Interviewer: The target is the head decoration protein, with this sequence: MLNNTGIKKETYGSGKQILFAVEHQVSMGIVVDQSVGVTEETKKIAKAGTPLTGNIDARGTAFTAATTSTDSNAVGILLHDVDVTVDDNNGAILLFGFVNTNMIDDTTKAKITADVKKALPMITFAAC

The starting nanobody, numbered sequentially along its chain, is: EVQLVESGGRLVRTGGSLRLSCAASGYTSSNYLTGWFRQAPGKEREVVAAILSIGDMTWYADSVKGRFTISRDNAKNTVYLQMNSLKPEDTAVYYCARKNFTGGMGLGSGDFDYWGQGTQVTVSS

Computed backbone of the complex, before any changes:
Amino acid sequence: MLNNTGIKKETYGSGKQILFAVEHQVSMGIVVDQSVGVTEETKKIAKAGTPLTGNIDARGTAFTAATTSTDSNAVGILLHDVDVTVDDNNGAILLFGFVNTNMIDDTTKAKITADVKKALPMITFAAC
Amino acid sequence: EVQLVESGGRLVRTGGSLRLSCAASGYTSSNYLTGWFRQAPGKEREVVAAILSIGDMTWYADSVKGRFTISRDNAKNTVYLQMNSLKPEDTAVYYCARKNFTGGMGLGSGDFDYWGQGTQVTVSS
Repeated sequence: MLNNTGIKKETYGSGKQILFAVEHQVSMGIVVDQSVGVTEETKKIAKAGTPLTGNIDARGTAFTAATTSTDSNAVGILLHDVDVTVDDNNGAILLFGFVNTNMIDDTTKAKITADVKKALPMITFAAC
Repeated sequence: EVQLVESGGRLVRTGGSLRLSCAASGYTSSNYLTGWFRQAPGKEREVVAAILSIGDMTWYADSVKGRFTISRDNAKNTVYLQMNSLKPEDTAVYYCARKNFTGGMGLGSGDFDYWGQGTQVTVSS
């Protein structure tokens, strides 16, 4: 049972929405470090669903990929694909919300480990 | 630099209700996470509920879901814990705690920077 009860709906990058309760979320604008990107043909794309680390109070300093092992430093989840082919670029980090892991590509989904989930109690992950 | 003061703890009967308040003073930021913790005699301090300072986004421990409600009044810089259908196992000292959510959204007691003195809740059989 999924519905849109929140206040915004967005489509970026590949056009995928990774949330299943879009109206019940907290997200913030950030700068995504080029290093988060993975090569896709001629582009470098930071993929929606990637666990990120950085300083939420200084979001102009680029966020990088979080560690996915014990004591993960994840602070949130990248909400949309971000094209970082040329340089760091603007994106959005999910701090609270409801993520449908079936909407995340398999390589990126594998980064959402038990340790990442432990670091992110305010985010619900479900296969729906 | 942030001071937290809990109030409202008292003796209540099983099945009763109680509202706790956590008033904050000092320097504030719009990016805080406030948690309610409890510690029963001989037990470790545990988080029971949390709320973000932005939006009404909340988290609850399984043991209190459906019975406790956390809320916030930003104008009064106060966080509340409404406790319904109280049980003897809810007997504890209740603490509020606050952190800037810089660096994470963890809900362990070691993740929180500022703590109140606690308020005693006793639920009689």

Designer: Every effect on binding here is a computed judgment of a predicted structure, and neither is measured.

Interviewer: What does Thr58Ile do in the binder's CDR2?

Designer: The starting nanobody cannot be placed reliably on the target, so Thr58 has no assignable partners. The mutant is predicted to bind more weakly, and the parent sequence stays. Its placement is also uncertain, so contacts offer no explanation.

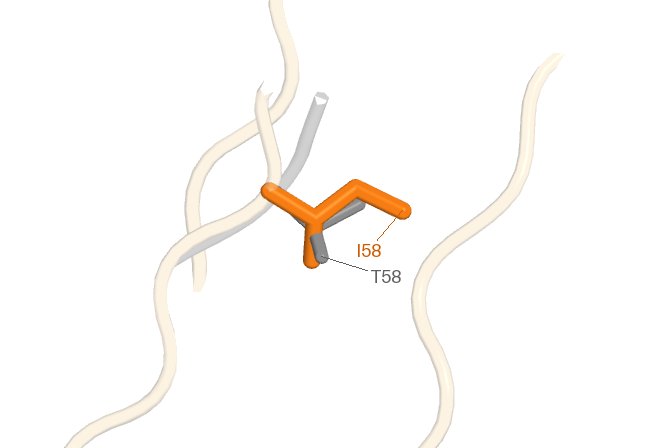
Thr58Ile, with the old binder laid onto the new pose, the old side chain gray and the new one orange; target residues, otherwise blue, are too distant to be drawn. Dashes in these pictures mark polar contacts in a single prediction; the description keeps to bonds found in a majority of the models.

Interviewer: And Phe101Leu, in CDR3?

Designer: Phe101 likewise has no dependable contacts. The mutation is predicted to strengthen binding greatly and enters the parent sequence. The nanobody now has a defined position, with Leu101 against the target's Ile56. Leucine probably fits that hydrophobic spot better than a bulky ring.

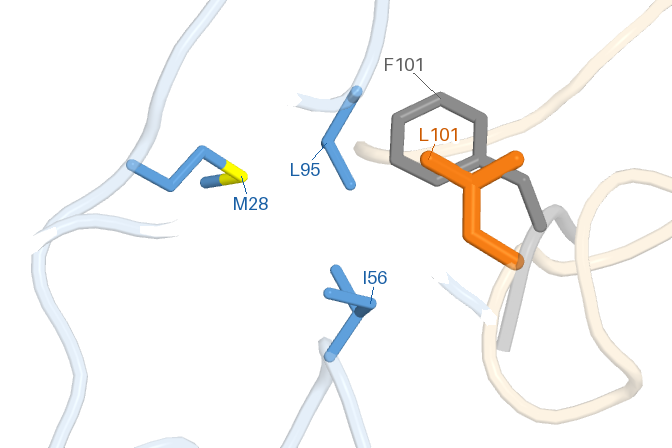
Phe101Leu with target residues Met28, Ile56 and Leu95.

Interviewer: What about Asn31Tyr in CDR1 together with Gly106Met in CDR3?

Designer: Asn31 rests against the target's Ile56 and hydrogen-bonds to its Asp57, while Gly106 grazes target Ala119 and Pro121. The pair is predicted to weaken binding and is dropped. Tyr31 contacts target Met28, Ile56 and Asp57 without that hydrogen bond, and Met106 reaches target Lys118 and Ala119. The lost bond may matter, but either mutation could be responsible.

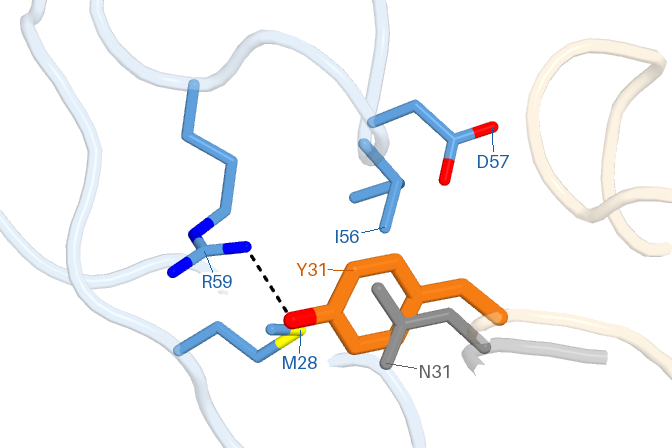
Asn31Tyr with target residues Met28, Ile56, Asp57 and Arg59.

Interviewer: How does Met105Gln fare in CDR3?

Designer: Met105 lies against the target's Val75, Leu95 and Met122. Predicted binding is about the same, so methionine stays. Gln105 hydrogen-bonds to the target backbone at Leu95 and Met122, makes a backbone-to-backbone bond with its Ala119, and contacts its Leu120, Pro121 and Met122. The binder's Asn100 and Thr102 also gain hydrogen bonds, to target Asp57 and the Ile56 backbone respectively. Polar contacts may simply offset the loss of a hydrophobic side chain.

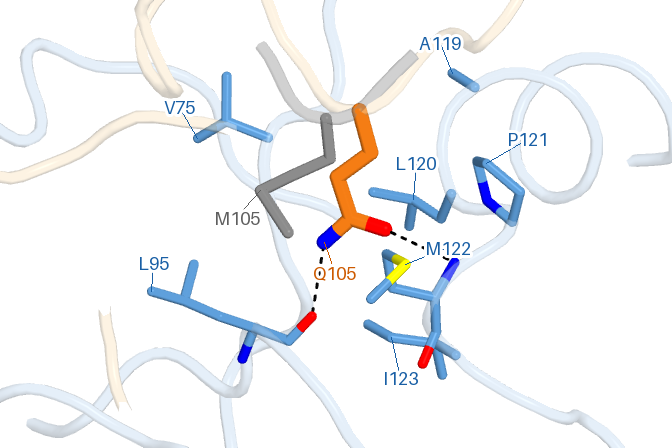
Met105Gln with target Val75, Leu95 and the stretch from Ala119 to Ile123.

Interviewer: What happens next door with Gly104Tyr?

Designer: Gly104 only brushes the target's Val75. This mutant is predicted to bind far more weakly, and it has no reliable placement. The loop may lack room for a ring, or may need glycine's backbone freedom.

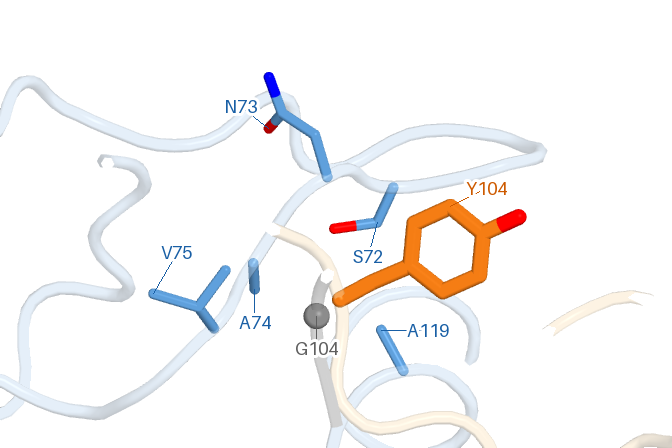
Gly104Tyr with target Ser72, Asn73, Ala74, Val75 and Ala119.

Interviewer: And Leu52Ile in CDR2?

Designer: Leu52 sits against Val26, on a target strand. The swap is predicted to weaken binding sharply, leaving the binding mode uncertain. Isoleucine is the same size but branches closer to the backbone, so shape seems to matter here.

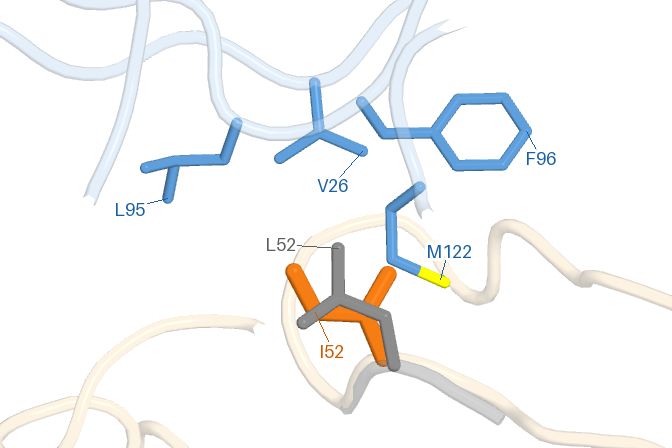
Leu52Ile with target Val26, Leu95, Phe96 and Met122.

Interviewer: What does Leu101Met do?

Designer: Leu101 contacts the target's Ile56. With methionine, the nanobody is predicted to bind much more weakly and can no longer be positioned with confidence. Since phenylalanine also does poorly, the site probably prefers leucine's compact, branched shape.

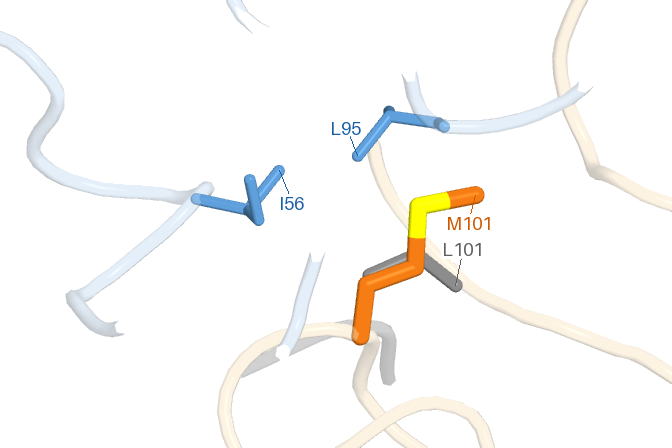
Leu101Met with target Ile56 and Leu95.

Interviewer: How about Ile54Tyr with Trp59Ile, both in CDR2?

Designer: Ile54 meets the target's Val26 and Met28, and Trp59 leans on its Met122. Together the mutations are predicted to weaken binding greatly, and no trustworthy arrangement emerges. Tyrosine might crowd the strand, or isoleucine might leave a gap, but their effects cannot be separated.

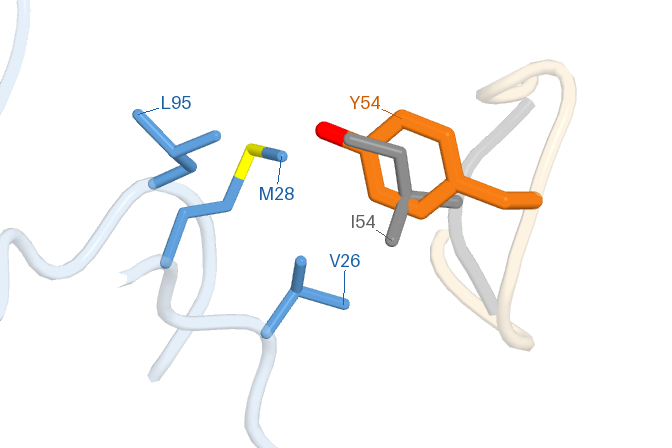
Ile54Tyr, with the mutant laid onto the earlier design's pose, beside target Val26, Met28 and Leu95.

Interviewer: What about Ser29Gly in CDR1?

Designer: Ser29 hydrogen-bonds to the target's Asp57. Predicted binding hardly changes, and the parent sequence keeps serine. Gly29 has no consistent partner, and the binder's Met57 loses contact with target His24. The serine's bond apparently adds little, perhaps because water can replace it.

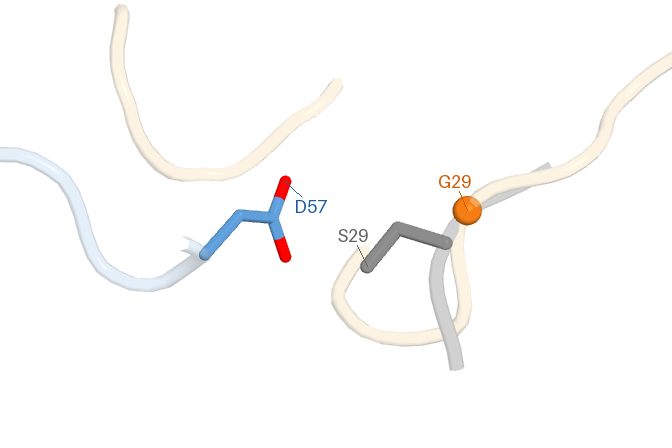
Ser29Gly with target Asp57.

Interviewer: And Thr102Ile with Leu107Ile, in CDR3?

Designer: Thr102 sits against the target's Asn55 and hydrogen-bonds to both it and Asp57, while Leu107 contacts target Pro121. This mutant is predicted to bind far more weakly, with its position unresolved. Isoleucine lacks threonine's hydroxyl, which could explain it, though altered branching at 107 could too.

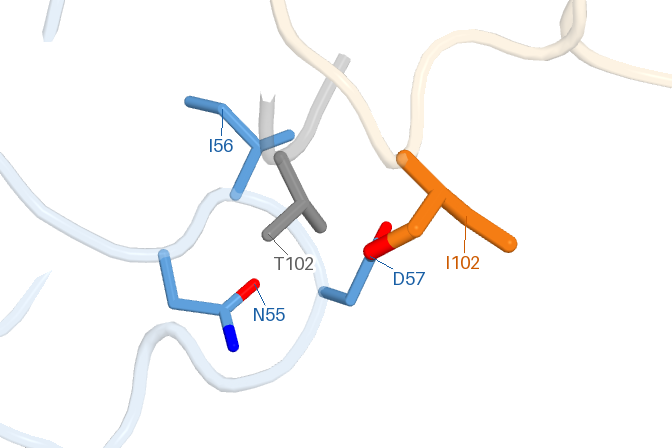
Thr102Ile with target Asn55, Ile56 and Asp57.

Interviewer: What does Asn31Ile do by itself?

Designer: Asn31 touches the target's Ile56 and hydrogen-bonds to its Asp57. Isoleucine is predicted to weaken binding severely. Ile31 contacts target Met28 instead, and the binder's Met105 comes away from target Val75. As with tyrosine, new packing seems a poor substitute for a polar link to Asp57.

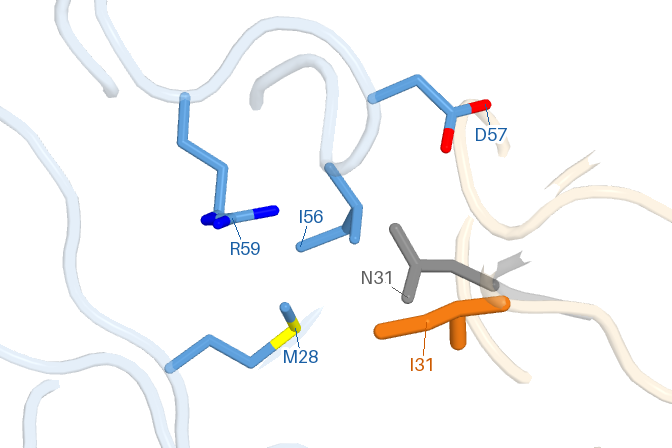
Asn31Ile with target Met28, Ile56, Asp57 and Arg59.

Interviewer: And Asn31Val combined with Met105Gln?

Designer: The parent sequence still has Asn31 at target Ile56 and Asp57, and Met105 at target Val75, Leu95 and Met122. The combination is predicted to bind much more weakly. Val31 touches target Met28. Gln105 hydrogen-bonds to the target backbone at Val75, Leu95 and Met122 and lies along its Leu120 to Met122. The binder's Leu52 gains target Phe96 and Met122, and its Trp59 gains target Pro121. Because Met105Gln alone is about neutral, losing Asn31 is the likelier cause.

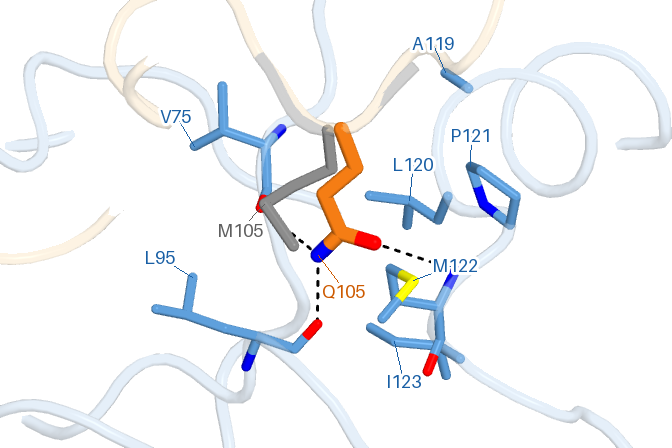
Met105Gln with target Val75, Leu95 and Ala119 through Ile123.

Interviewer: What happens with Thr58Gly?

Designer: Thr58 now skims the target's Phe96 and Met122. The mutant is predicted to bind far more tightly and becomes the parent sequence. Gly58 only grazes Phe96, but other binder contacts shift: Leu52 reaches target Met122, Trp59 hydrogen-bonds to the backbone of target Pro121, and Met105 leaves target Leu95 and Met122. Glycine may let CDR2 settle in a way that the beta-branched threonine and isoleucine hinder.

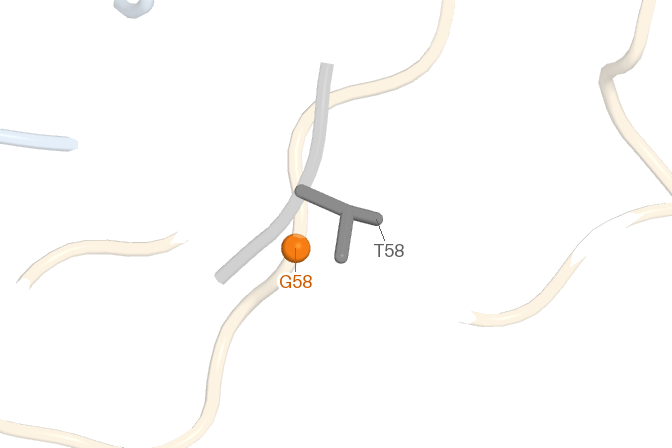
Thr58Gly, with no target residue near enough to be drawn.

Interviewer: How do Ser29Arg and Leu33Ile fare together in CDR1?

Designer: In this parent sequence, Ser29 makes only light contact with target Asp57, and Leu33 rests on target Met122. The pair is predicted to strengthen binding, and both are carried forward. Arg29 forms a salt bridge with Asp57, Ile33 just brushes Met122, and the binder's Thr102 stops packing against Asp57. Charge pairing is a plausible reason, but neither mutation is tested alone.

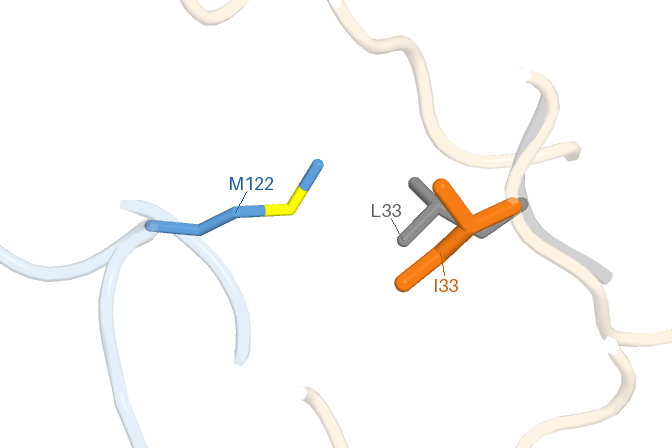
Leu33Ile with target Met122.

Interviewer: What about Gly104Glu?

Designer: Gly104 has no persistent target contact at this point. Glutamate is predicted to weaken binding greatly, and it makes only a glancing contact with target Val75. With tyrosine also disfavored, I suspect the loop needs glycine's small size or flexibility.

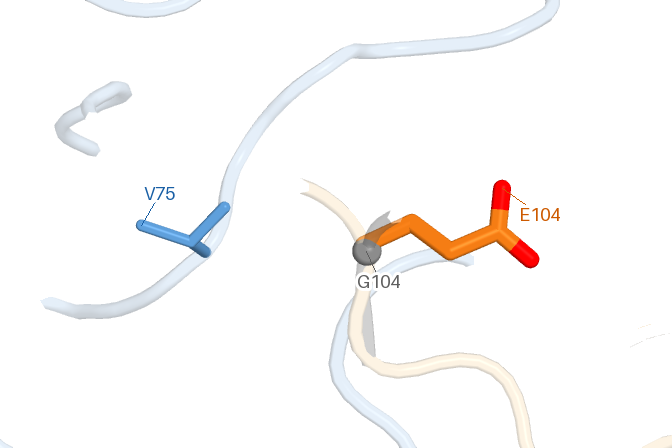
Gly104Glu with target Val75.

Interviewer: And Leu52Trp?

Designer: Leu52 now nestles among the target's Val26, Leu95 and Met122. The mutant is predicted to bind far more weakly. Trp52 keeps Val26 and Leu95 but loses Met122, and the binder's Ile54 loses target Met28. The large ring probably displaces CDR2, again suggesting a close fit around leucine.

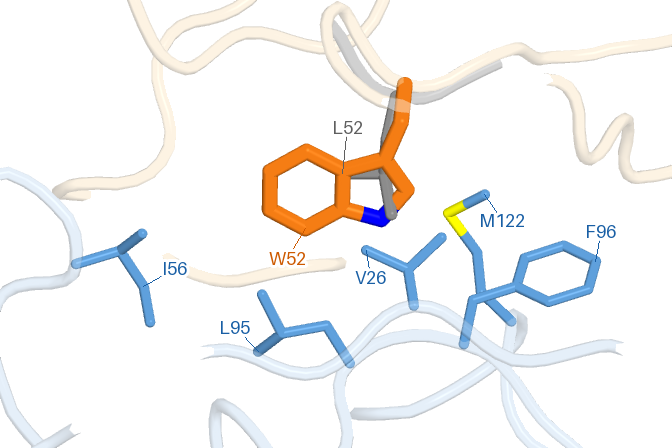
Leu52Trp with target Val26, Ile56, Leu95, Phe96 and Met122.

Interviewer: What does Met57Pro do in CDR2?

Designer: The binder's Met57 lies against target His24, Val26 and Phe96. Binding is predicted to be essentially unchanged, so methionine stays. Pro57 keeps the same partners, suggesting that either nonpolar side chain can cover this patch.

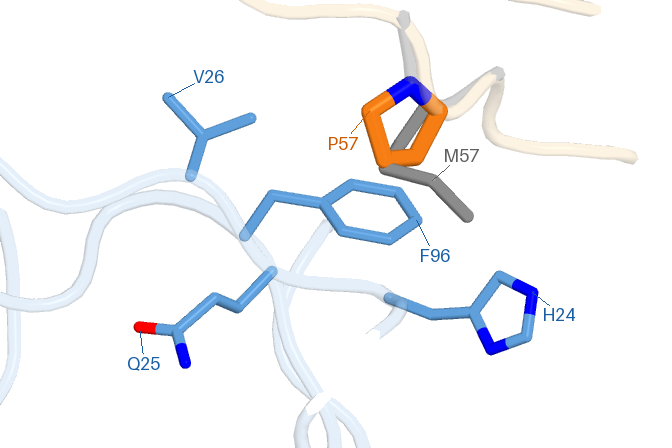
Met57Pro with target His24, Gln25, Val26 and Phe96.

Interviewer: Which sequence ranks best overall?

Designer: The one carrying Ser29Arg, Leu33Ile, Thr58Gly and Phe101Leu. It is predicted to bind far more tightly than the start, with a confidently modelled interface: EVQLVESGGRLVRTGGSLRLSCAASGYTRSNYITGWFRQAPGKEREVVAAILSIGDMGWYADSVKGRFTISRDNAKNTVYLQMNSLKPEDTAVYYCARKNLTGGMGLGSGDFDYWGQGTQVTVSS

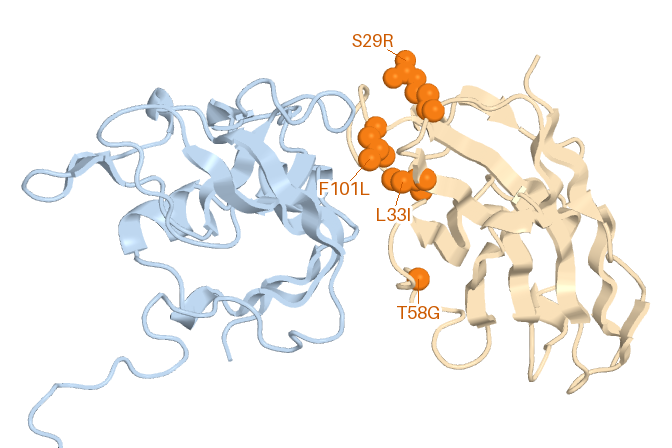
The whole final complex, with the target pale blue, the binder pale orange and side chains that differ from the start as orange spheres.

Interviewer: So what does this target want from a binder?

Designer: The predictions favor closely fitted hydrophobic side chains. In CDR2, Leu52 meets target Val26, Leu95 and Met122, Ile54 covers target Val26 and Met28, and Trp59 lies on target Met122 while bonding to the Pro121 backbone. In CDR3, Leu101 meets target Ile56 and Leu107 meets target Pro121. There is some latitude at binder Met57, where proline serves too, and at Met105, beside target Val75 and Leu120, where an earlier parent sequence tolerates glutamine.

Around the target's Asp57, they favor polar partners: Asn31 for its hydrogen bond, and possibly Arg29 for its salt bridge, though that arrives together with Ile33. They also favor glycine at binder positions 58 and 104, probably for loop shape.

They disfavor replacing Asn31 with a hydrophobic residue, putting tyrosine or glutamate at 104, and reshaping Leu52 or Leu101, where even a conservative swap is predicted to weaken binding greatly.